# Nanobody substitutions against an archaeal HTH domain-containing protein

Target, an HTH domain-containing protein from Archaea: MIDFACKRFDLNEVIKCGLNLTKSDYKILQYLVFESKDVISSEEISKKLKIDVSTAQRSLKKLRDQGLVHRSQINLSPGGYVYVYSAKNRNELKKMILEIVNNWSKKVEDELNSWSKK

Starting nanobody (both chains are numbered sequentially, with no antibody scheme): QVQLVESGGGLVQAGGSLRLSCAASGRSLTRSVMGWFRQAPGKEREFVAVVLPVGLYTDYAHSVKGRFTISRDNAKNTVYLQMNSLKPEDTAVYYCAVWLVDEDPGVYDYWGQGTQVTVSS

This is the structural model for those sequences.
Amino acid sequence: MIDFACKRFDLNEVIKCGLNLTKSDYKILQYLVFESKDVISSEEISKKLKIDVSTAQRSLKKLRDQGLVHRSQINLSPGGYVYVYSAKNRNELKKMILEIVNNWSKKVEDELNSWSKK
Amino acid sequence: QVQLVESGGGLVQAGGSLRLSCAASGRSLTRSVMGWFRQAPGKEREFVAVVLPVGLYTDYAHSVKGRFTISRDNAKNTVYLQMNSLKPEDTAVYYCAVWLVDEDPGVYDYWGQGTQVTVSS
Repeated sequence: MIDFACKRFDLNEVIKCGLNLTKSDYKILQYLVFESKDVISSEEISKKLKIDVSTAQRSLKKLRDQGLVHRSQINLSPGGYVYVYSAKNRNELKKMILEIVNNWSKKVEDELNSWSKK
Repeated sequence: QVQLVESGGGLVQAGGSLRLSCAASGRSLTRSVMGWFRQAPGKEREFVAVVLPVGLYTDYAHSVKGRFTISRDNAKNTVYLQMNSLKPEDTAVYYCAVWLVDEDPGVYDYWGQGTQVTVSS
């Protein structure tokens, strides 16, 4: 029982915790999803959000591995290549967040059911 | 459809300056990487400069670093190349290039017709 705890719903904290995101990870995700619908490079994210480039690259890799961000490769042949990034659409992100919450609810239910020993 | 038209080329003496422009029509270029390439007679096309989609990051071929500056104006659908301290070795046809990032998985490239730059000694 939480008689002494005031716990306010905060969707930002639910998303950060549910997706295991650092402050930098979430700042980048927020920017890509809500502030810009254009493509952007890691170097530009670094300048726009004032996040070190290596930190931005690590966050983008994590967000890509979780399926939240797309990376496009542009070949400058002859001249190397560049990567640019964009977020998944908001409906896909909504589905992912709801799935996390639903899975957490199911885990709670399973633990409670184990109390009855069958 | 994207069409690219270069302008600003010409004849200039060594040590001089030129500013190339490349105007795009057909689509907004806010989802694009833009660049400049050049091709001298008898040589393969080579990379000169690139500017990334927001315009906050640029990169250059070693041979032009410090002398050339690429920039973009997304409101005008235009990319620029400011060329200072020109050398006879910079003589080439200069091409504007644009890579548009469509929805995954499409990246499409477009090229201009080129503008001649001639640097006399």

All structures and binding effects described here come from prediction, not from measurements at the bench.

## P53Y/L56E/Y57N

P53Y/L56E/Y57N is predicted to diminish binding relative to the starting nanobody, our current lead. All three positions are in CDR2. In the lead, Pro53 rests on the target's Val39 and Val84, Leu56 lies against its Lys47 and Lys48, and Tyr57 meets its Glu43. The new design has no reliable pose, so its contacts can't be read and no one substitution can be blamed.

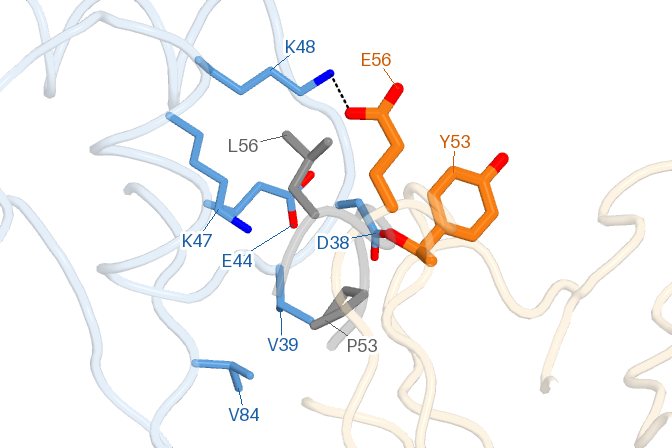
L56E and P53Y near target Val39, Glu44, Lys47, Lys48 and Val84, with old side chains gray, new ones orange and target residues blue. These views use one predicted model apiece and draw its polar contacts as dashes; a bond that most other predictions lack is treated as absent in the text.

## V54E

With V54E, computed binding stays about level, so the lead keeps its valine. Like Val54, the CDR2 glutamate contacts target Ile40 and Glu44 and makes a backbone hydrogen bond to the latter. It adds a salt bridge with target Lys48, but also puts negative charge near target Asp38. The attraction and repulsion may roughly cancel.

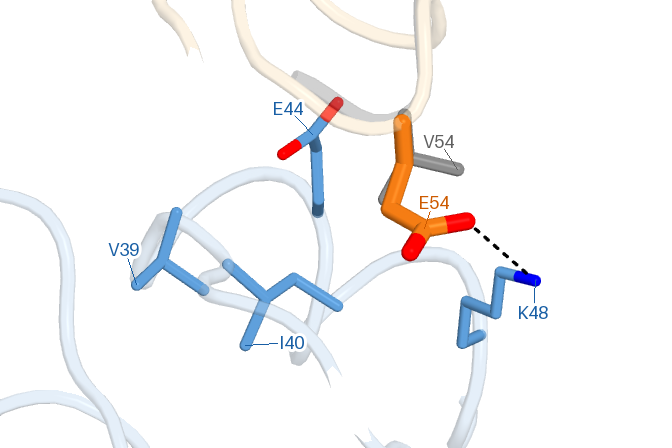
V54E with target Ile40, Glu44 and Lys48.

## T30I

T30I leaves predicted binding essentially unchanged and isn't kept. Thr30 in CDR1 hydrogen-bonds to target Asp38. Isoleucine has no hydroxyl for that job and leans on target Lys37 instead, while several nearby contacts reshuffle. The threonine's hydrogen bond looks dispensable.

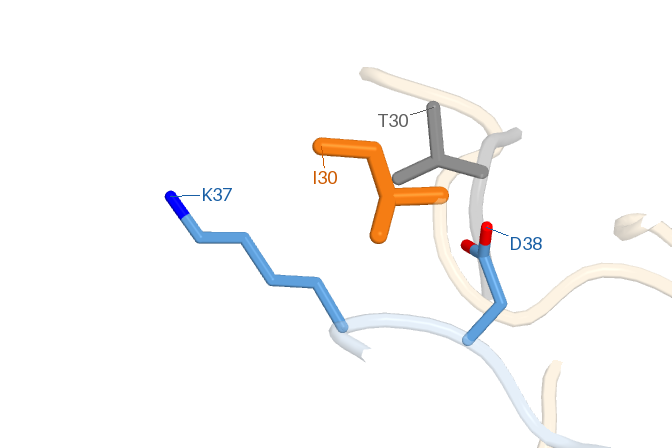
T30I with target Lys37 and Asp38, the old binder overlaid on the new pose.

## V50Y/P53V/Y57S

Computed binding goes down with V50Y/P53V/Y57S. In the lead's CDR2, Val50 makes a hydrophobic contact with target Leu76, while Pro53 and Tyr57 cover target Val39, Val84 and Glu43. The new design can't be placed with confidence. Crowding by Tyr50 and the loss of the ring at 57 are both plausible causes, but they can't be separated here.

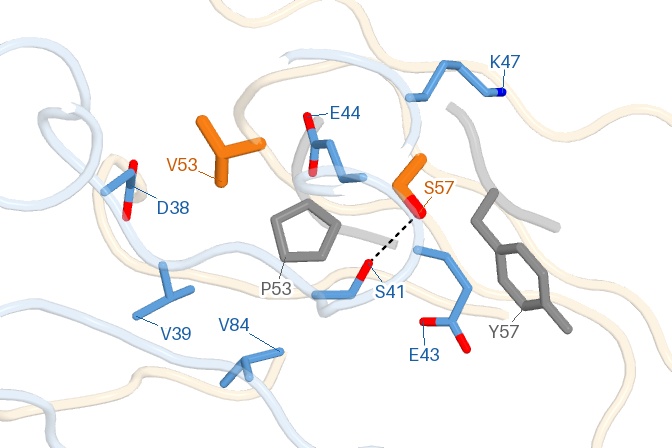
Y57S and P53V near target Val39, Glu43, Glu44 and Val84.

## L52K

L52K is predicted to diminish binding sharply. Leu52 in CDR2 nestles against target Ser41, Glu44 and Val82, and with lysine there, no dependable pose emerges. The nearby glutamate might seem to invite a positive charge, but the likelier reading is that this spot needs nonpolar packing. Burying a charged amine means stripping away its water, which is costly.

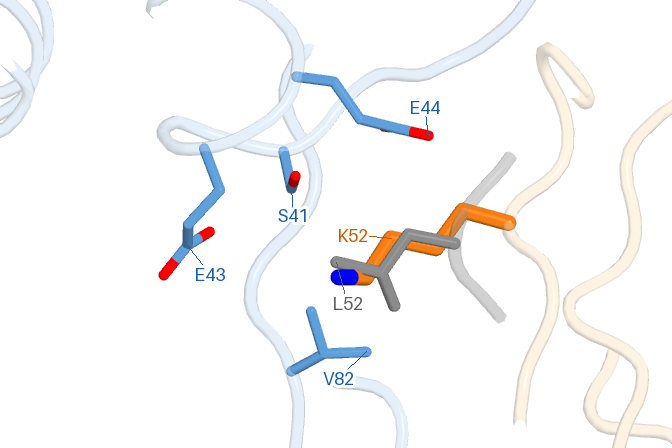
L52K with target Ser41, Glu43, Glu44 and Val82.

## L52I

Predicted binding holds roughly steady with L52I, and the lead retains leucine. Isoleucine trades the contacts with target Ser41, Glu44 and Val82 for ones with target Val39 and Val84. Its size and hydrophobicity match leucine's, which probably lets it settle on the neighboring valines at little cost.

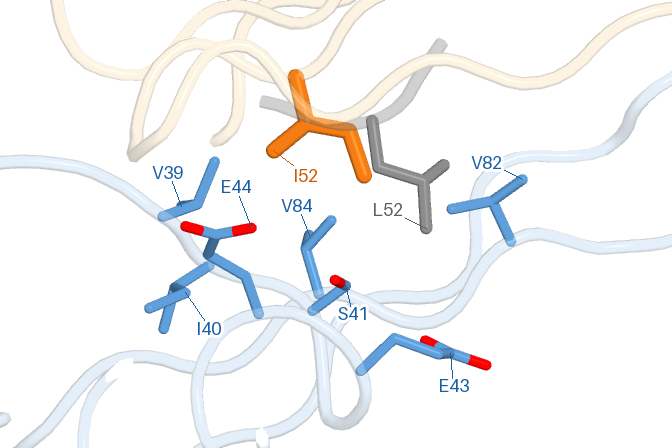
L52I with target Val39, Ser41, Glu44, Val82 and Val84.

## R31K/L52Y/L56V

For R31K/L52Y/L56V, computed binding goes down steeply. The lead's Arg31, in CDR1, hydrogen-bonds to the backbone of target Lys37 and touches target Val39. That residue changes along with both CDR2 leucines, and the resulting pose is too uncertain to interpret. Tyrosine may be too large for position 52, though the other substitutions could matter as much.

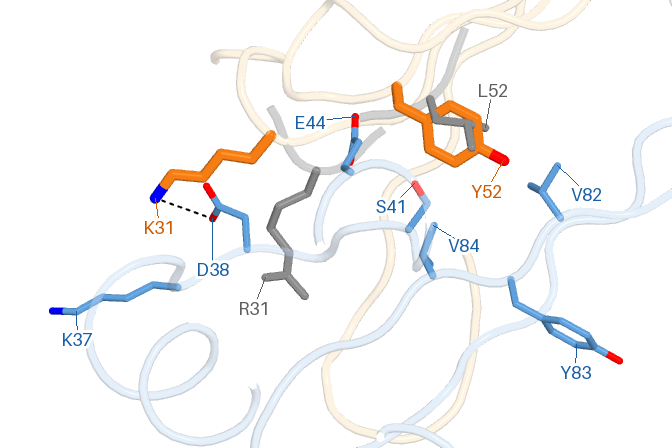
L52Y and R31K near target Lys37, Asp38, Ser41, Glu44 and Val82.

## L52W

On its own, L52W is predicted to diminish binding. Leucine's fit against target Ser41, Glu44 and Val82 gives way to a complex with no trustworthy pose. Since isoleucine is tolerated and tryptophan isn't, hydrophobicity alone seems insufficient at binder position 52. The side chain probably has to be compact too.

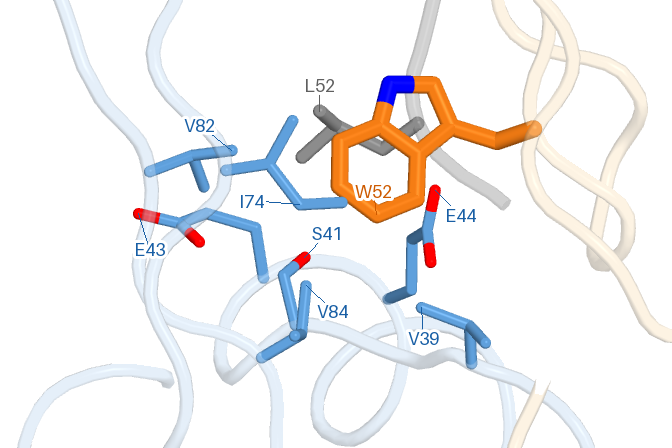
L52W with target Val39, Ser41, Glu44, Val82 and Val84.

## T30G/P53K/L56Q

T30G/P53K/L56Q has little net effect on computed binding and isn't adopted. Gly30 only grazes target Asp38, while Lys53 forms a salt bridge with that aspartate in place of proline's contacts with target Val39 and Val84. Gln56 holds no lasting contact, and the whole pose shifts. The salt bridge may offset the losses, but with so much moving, that is only an inference.

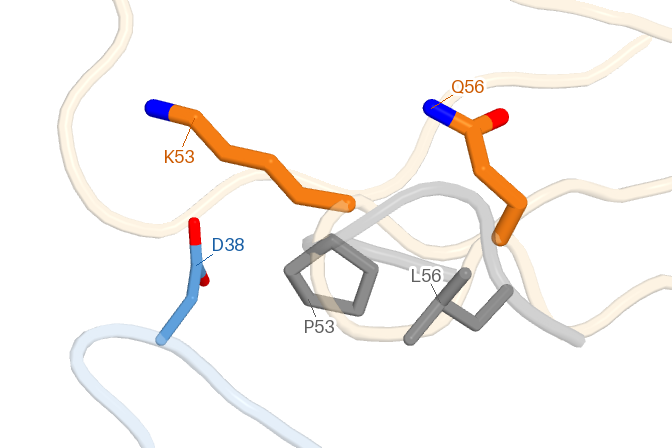
P53K and L56Q with target Asp38, the old binder overlaid on the new pose.

## R31N/L52F/Y57F

R31N/L52F/Y57F is predicted to diminish binding. It shortens the CDR1 side chain that reaches target Lys37, puts a ring where Leu52 meets target Val82, and removes the hydroxyl from Tyr57 beside target Glu43. No convincing pose results. Poor tolerance of phenylalanine at 52 would agree with the tryptophan result, but this design doesn't isolate it.

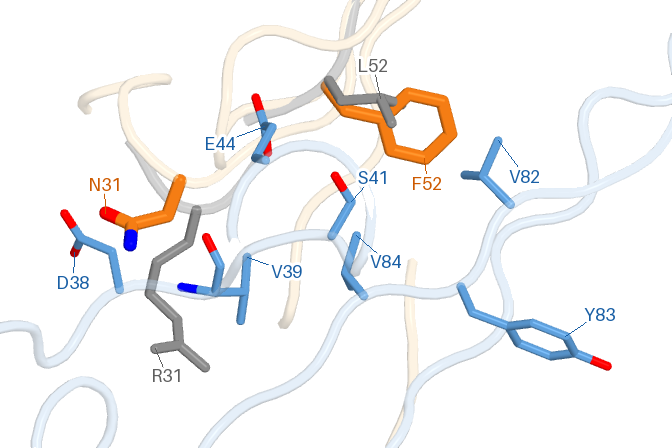
R31N and L52F near target Asp38, Val39, Ser41 and Val82, the variant overlaid on the earlier design's pose.

## P53W/L56S/Y57N

Computed binding goes down a long way with P53W/L56S/Y57N. A bulky indole replaces the proline on target Val39 and Val84, and small polar groups replace the side chains lying on target Glu43, Lys47 and Lys48. CDR2 may be crowded at one spot and short of packing at the others, but there is no reliable pose to check this against.

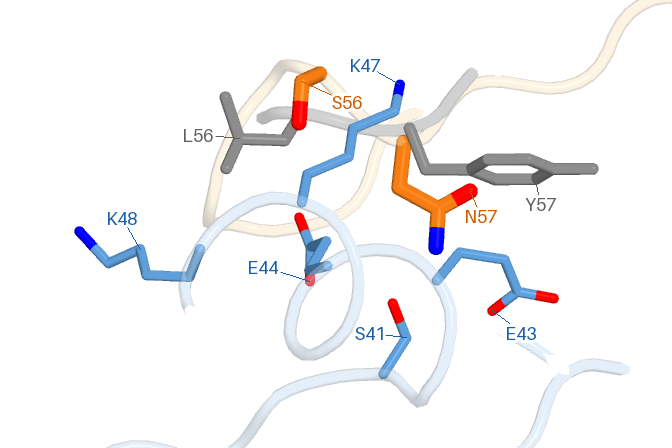
Y57N and L56S near target Glu43, Glu44, Lys47 and Lys48, the variant overlaid on the earlier design's pose.

## L56S

L56S alone is predicted to diminish binding. Leu56 has backbone hydrogen bonds to target Glu44 and Lys47 and packs against target Lys47 and Lys48, whereas serine is left with hydrogen bonding to Glu44. Lysine's long carbon chain offers a nonpolar surface, and losing that packing may be the cost. The earlier Gln56 design loses it too without a net penalty, though its other substitutions and shifted pose may compensate.

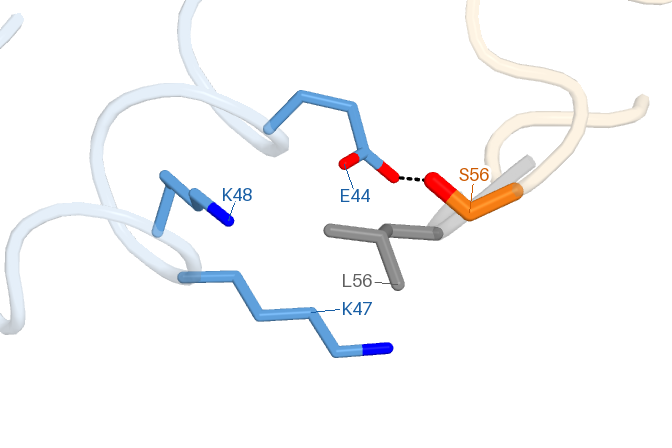
L56S with target Glu44, Lys47 and Lys48.

## P105G

P105G is predicted to boost binding substantially, and this design becomes the current lead. Pro105 in CDR3 has no persistent contact with the target, but Gly105 makes a backbone hydrogen bond to Ser72, which lies in a target β-strand. Proline lacks an amide hydrogen and restricts the backbone. Glycine supplies both that hydrogen and flexibility, which probably lets the loop line up along the strand.

Elsewhere, the binder's Arg31 trades its hydrogen bond to target Lys37 for one to target Ser86, and Thr30 loses its bond to target Asp38.

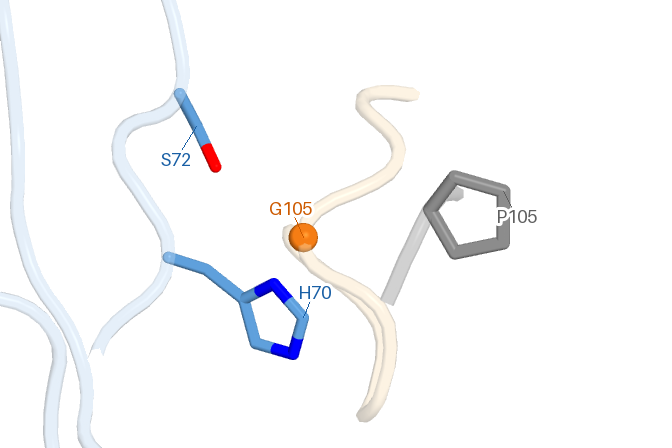
P105G with target His70 and Ser72, the old binder overlaid on the new pose.

## L56H/E103L/V107H

Against the new lead, L56H/E103L/V107H sends computed binding down heavily. In CDR3, Glu103 has a backbone hydrogen bond to target His70, while Leu103 merely brushes that area. His107 bonds to the backbone of target Gln73 but gives up valine's packing on target Ser72 and Ile74. In CDR2, His56 loses leucine's hold on target Glu44 and Lys48. One new hydrogen bond apparently can't cover these losses, whose individual shares are unknown.

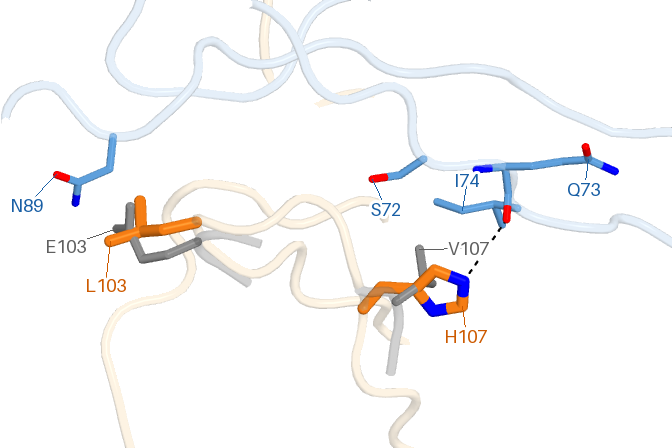
V107H and E103L with target Ser72, Gln73, Ile74 and Asn89.

## T30S/V54S/D109R

Computed binding goes up with T30S/V54S/D109R, and all three substitutions join Gly105 in the current lead. Ser54 replaces valine's packing on target Ile40 and Glu44 with a hydrogen bond to Glu44, a natural partner for a hydroxyl. Ser30, like the threonine, only skims target Asp38. In CDR3, Arg109 lightly touches target Asn75, where aspartate had no stable contact.

The Ser54 bond is the most visible gain, but the binder's Leu52 and Leu56 lose interactions with that same glutamate, and the charge reversal at 109 could also contribute. The credit belongs to the set.

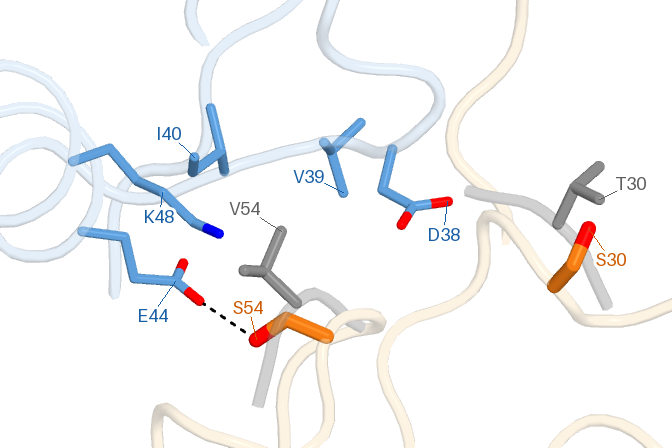
V54S and T30S with target Asp38, Ile40, Glu44 and Lys48.

## P53R/Y57T/V101T

P53R/Y57T/V101T is predicted to diminish binding severely. In the lead, Pro53 sits on target Asp38 and Val39, Tyr57 spans target Glu43, Glu44 and Val82, and Val101 in CDR3 also touches target Val39. The new design finds no credible pose. Making both partners of Val39 polar while removing the tyrosine ring may sacrifice too much packing at once.

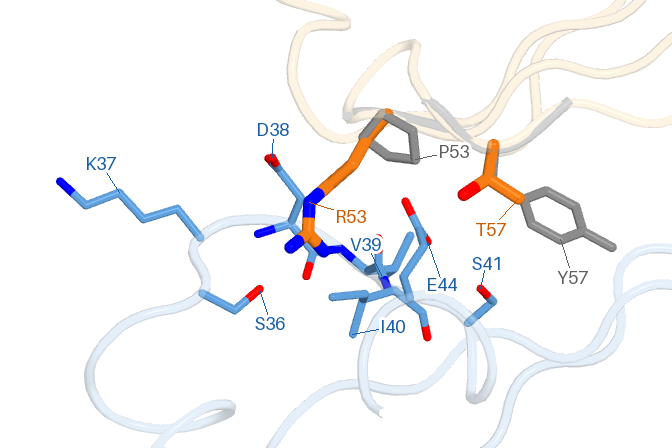
P53R and Y57T near target Asp38, Val39, Ser41 and Glu44, the variant overlaid on the earlier design's pose.

## P53L/L56H/D104R

With P53L/L56H/D104R, computed binding goes down. Leu53 keeps proline's contact with target Asp38 but loses target Val39, and His56 drops what is by now only a faint contact with target Glu44. In CDR3, Arg104 preserves the backbone hydrogen bond to target His70 and removes aspartate's like-charge pairing with target Glu92. That sounds helpful, so the contacts explain the decline only partly.

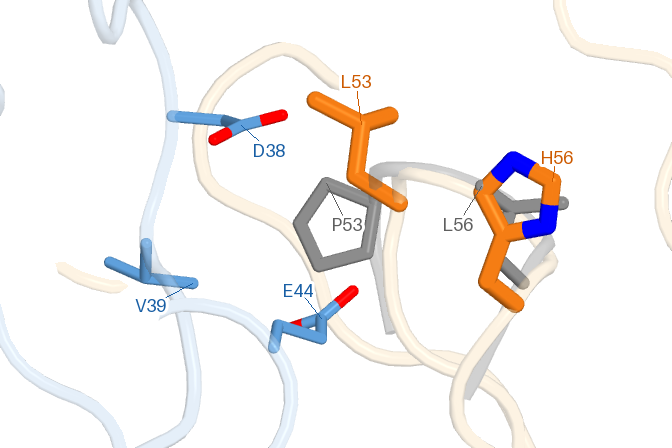
P53L and L56H with target Asp38, Val39 and Glu44.

## V33W/Y57R/E103N

V33W/Y57R/E103N is predicted to diminish binding markedly. The lead's Val33, in CDR1, fits against target Ile74, Tyr57 covers target Glu43, Glu44 and Val82, and Glu103 hydrogen-bonds to target Asn89 as well as His70. The new pose is too uncertain to show what replaces these contacts. Tryptophan could well crowd Ile74, but any of the three substitutions may be responsible.

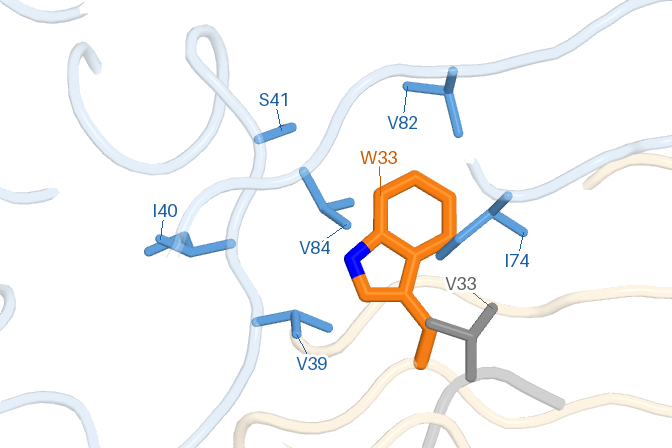
V33W with target Val39, Ile74, Val82 and Val84.

## What this target wants from a binder

The best design overall carries T30S/V54S/P105G/D109R. Its predicted binding is far better than the starting nanobody's, and its interface is modeled with moderate confidence.

Final nanobody: QVQLVESGGGLVQAGGSLRLSCAASGRSLSRSVMGWFRQAPGKEREFVAVVLPSGLYTDYAHSVKGRFTISRDNAKNTVYLQMNSLKPEDTAVYYCAVWLVDEDGGVYRYWGQGTQVTVSS

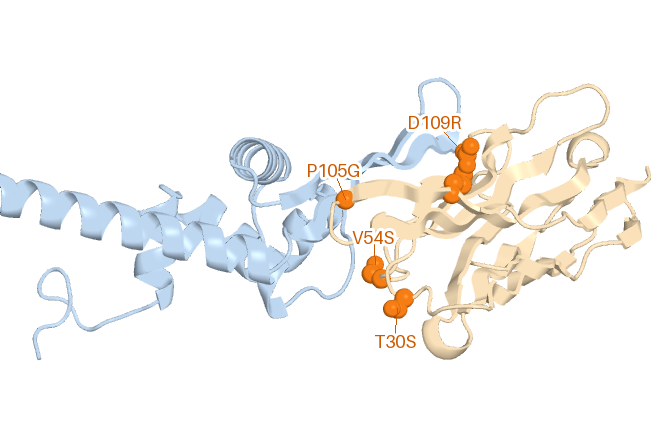
The final complex, with the target pale blue, the binder pale orange and side chains that differ from the start as orange spheres.

The predictions favor a CDR3 backbone that can hydrogen-bond along the target's strand, with binder positions 103 and 104 reaching His70 and position 105 reaching Ser72. Glycine in place of proline at 105 is the only gain traced to a single substitution.

They also favor preserving the hydrophobic contacts. The binder's Val33, Trp99 and Val107 meet target Ile74, its Phe37, Phe47, Val50 and Trp99 meet target Leu76, and its Pro53 and Val101 cover target Val39. Most of this support is structural, since none of these positions is changed alone.

In CDR2, the predictions favor a compact aliphatic residue at 52, either leucine or isoleucine. Position 54 accepts polar side chains, with serine bonding to target Glu44 in the final design. Tyr57 looks worth keeping, as every design that replaces it loses predicted binding, though always alongside other substitutions. Position 30 in CDR1 is permissive.

The clearest things to avoid are lysine or tryptophan at binder position 52 and, at least in the starting design, serine at 56. A new salt bridge is not enough to count on either, since both designs that gain one leave computed binding about where it was.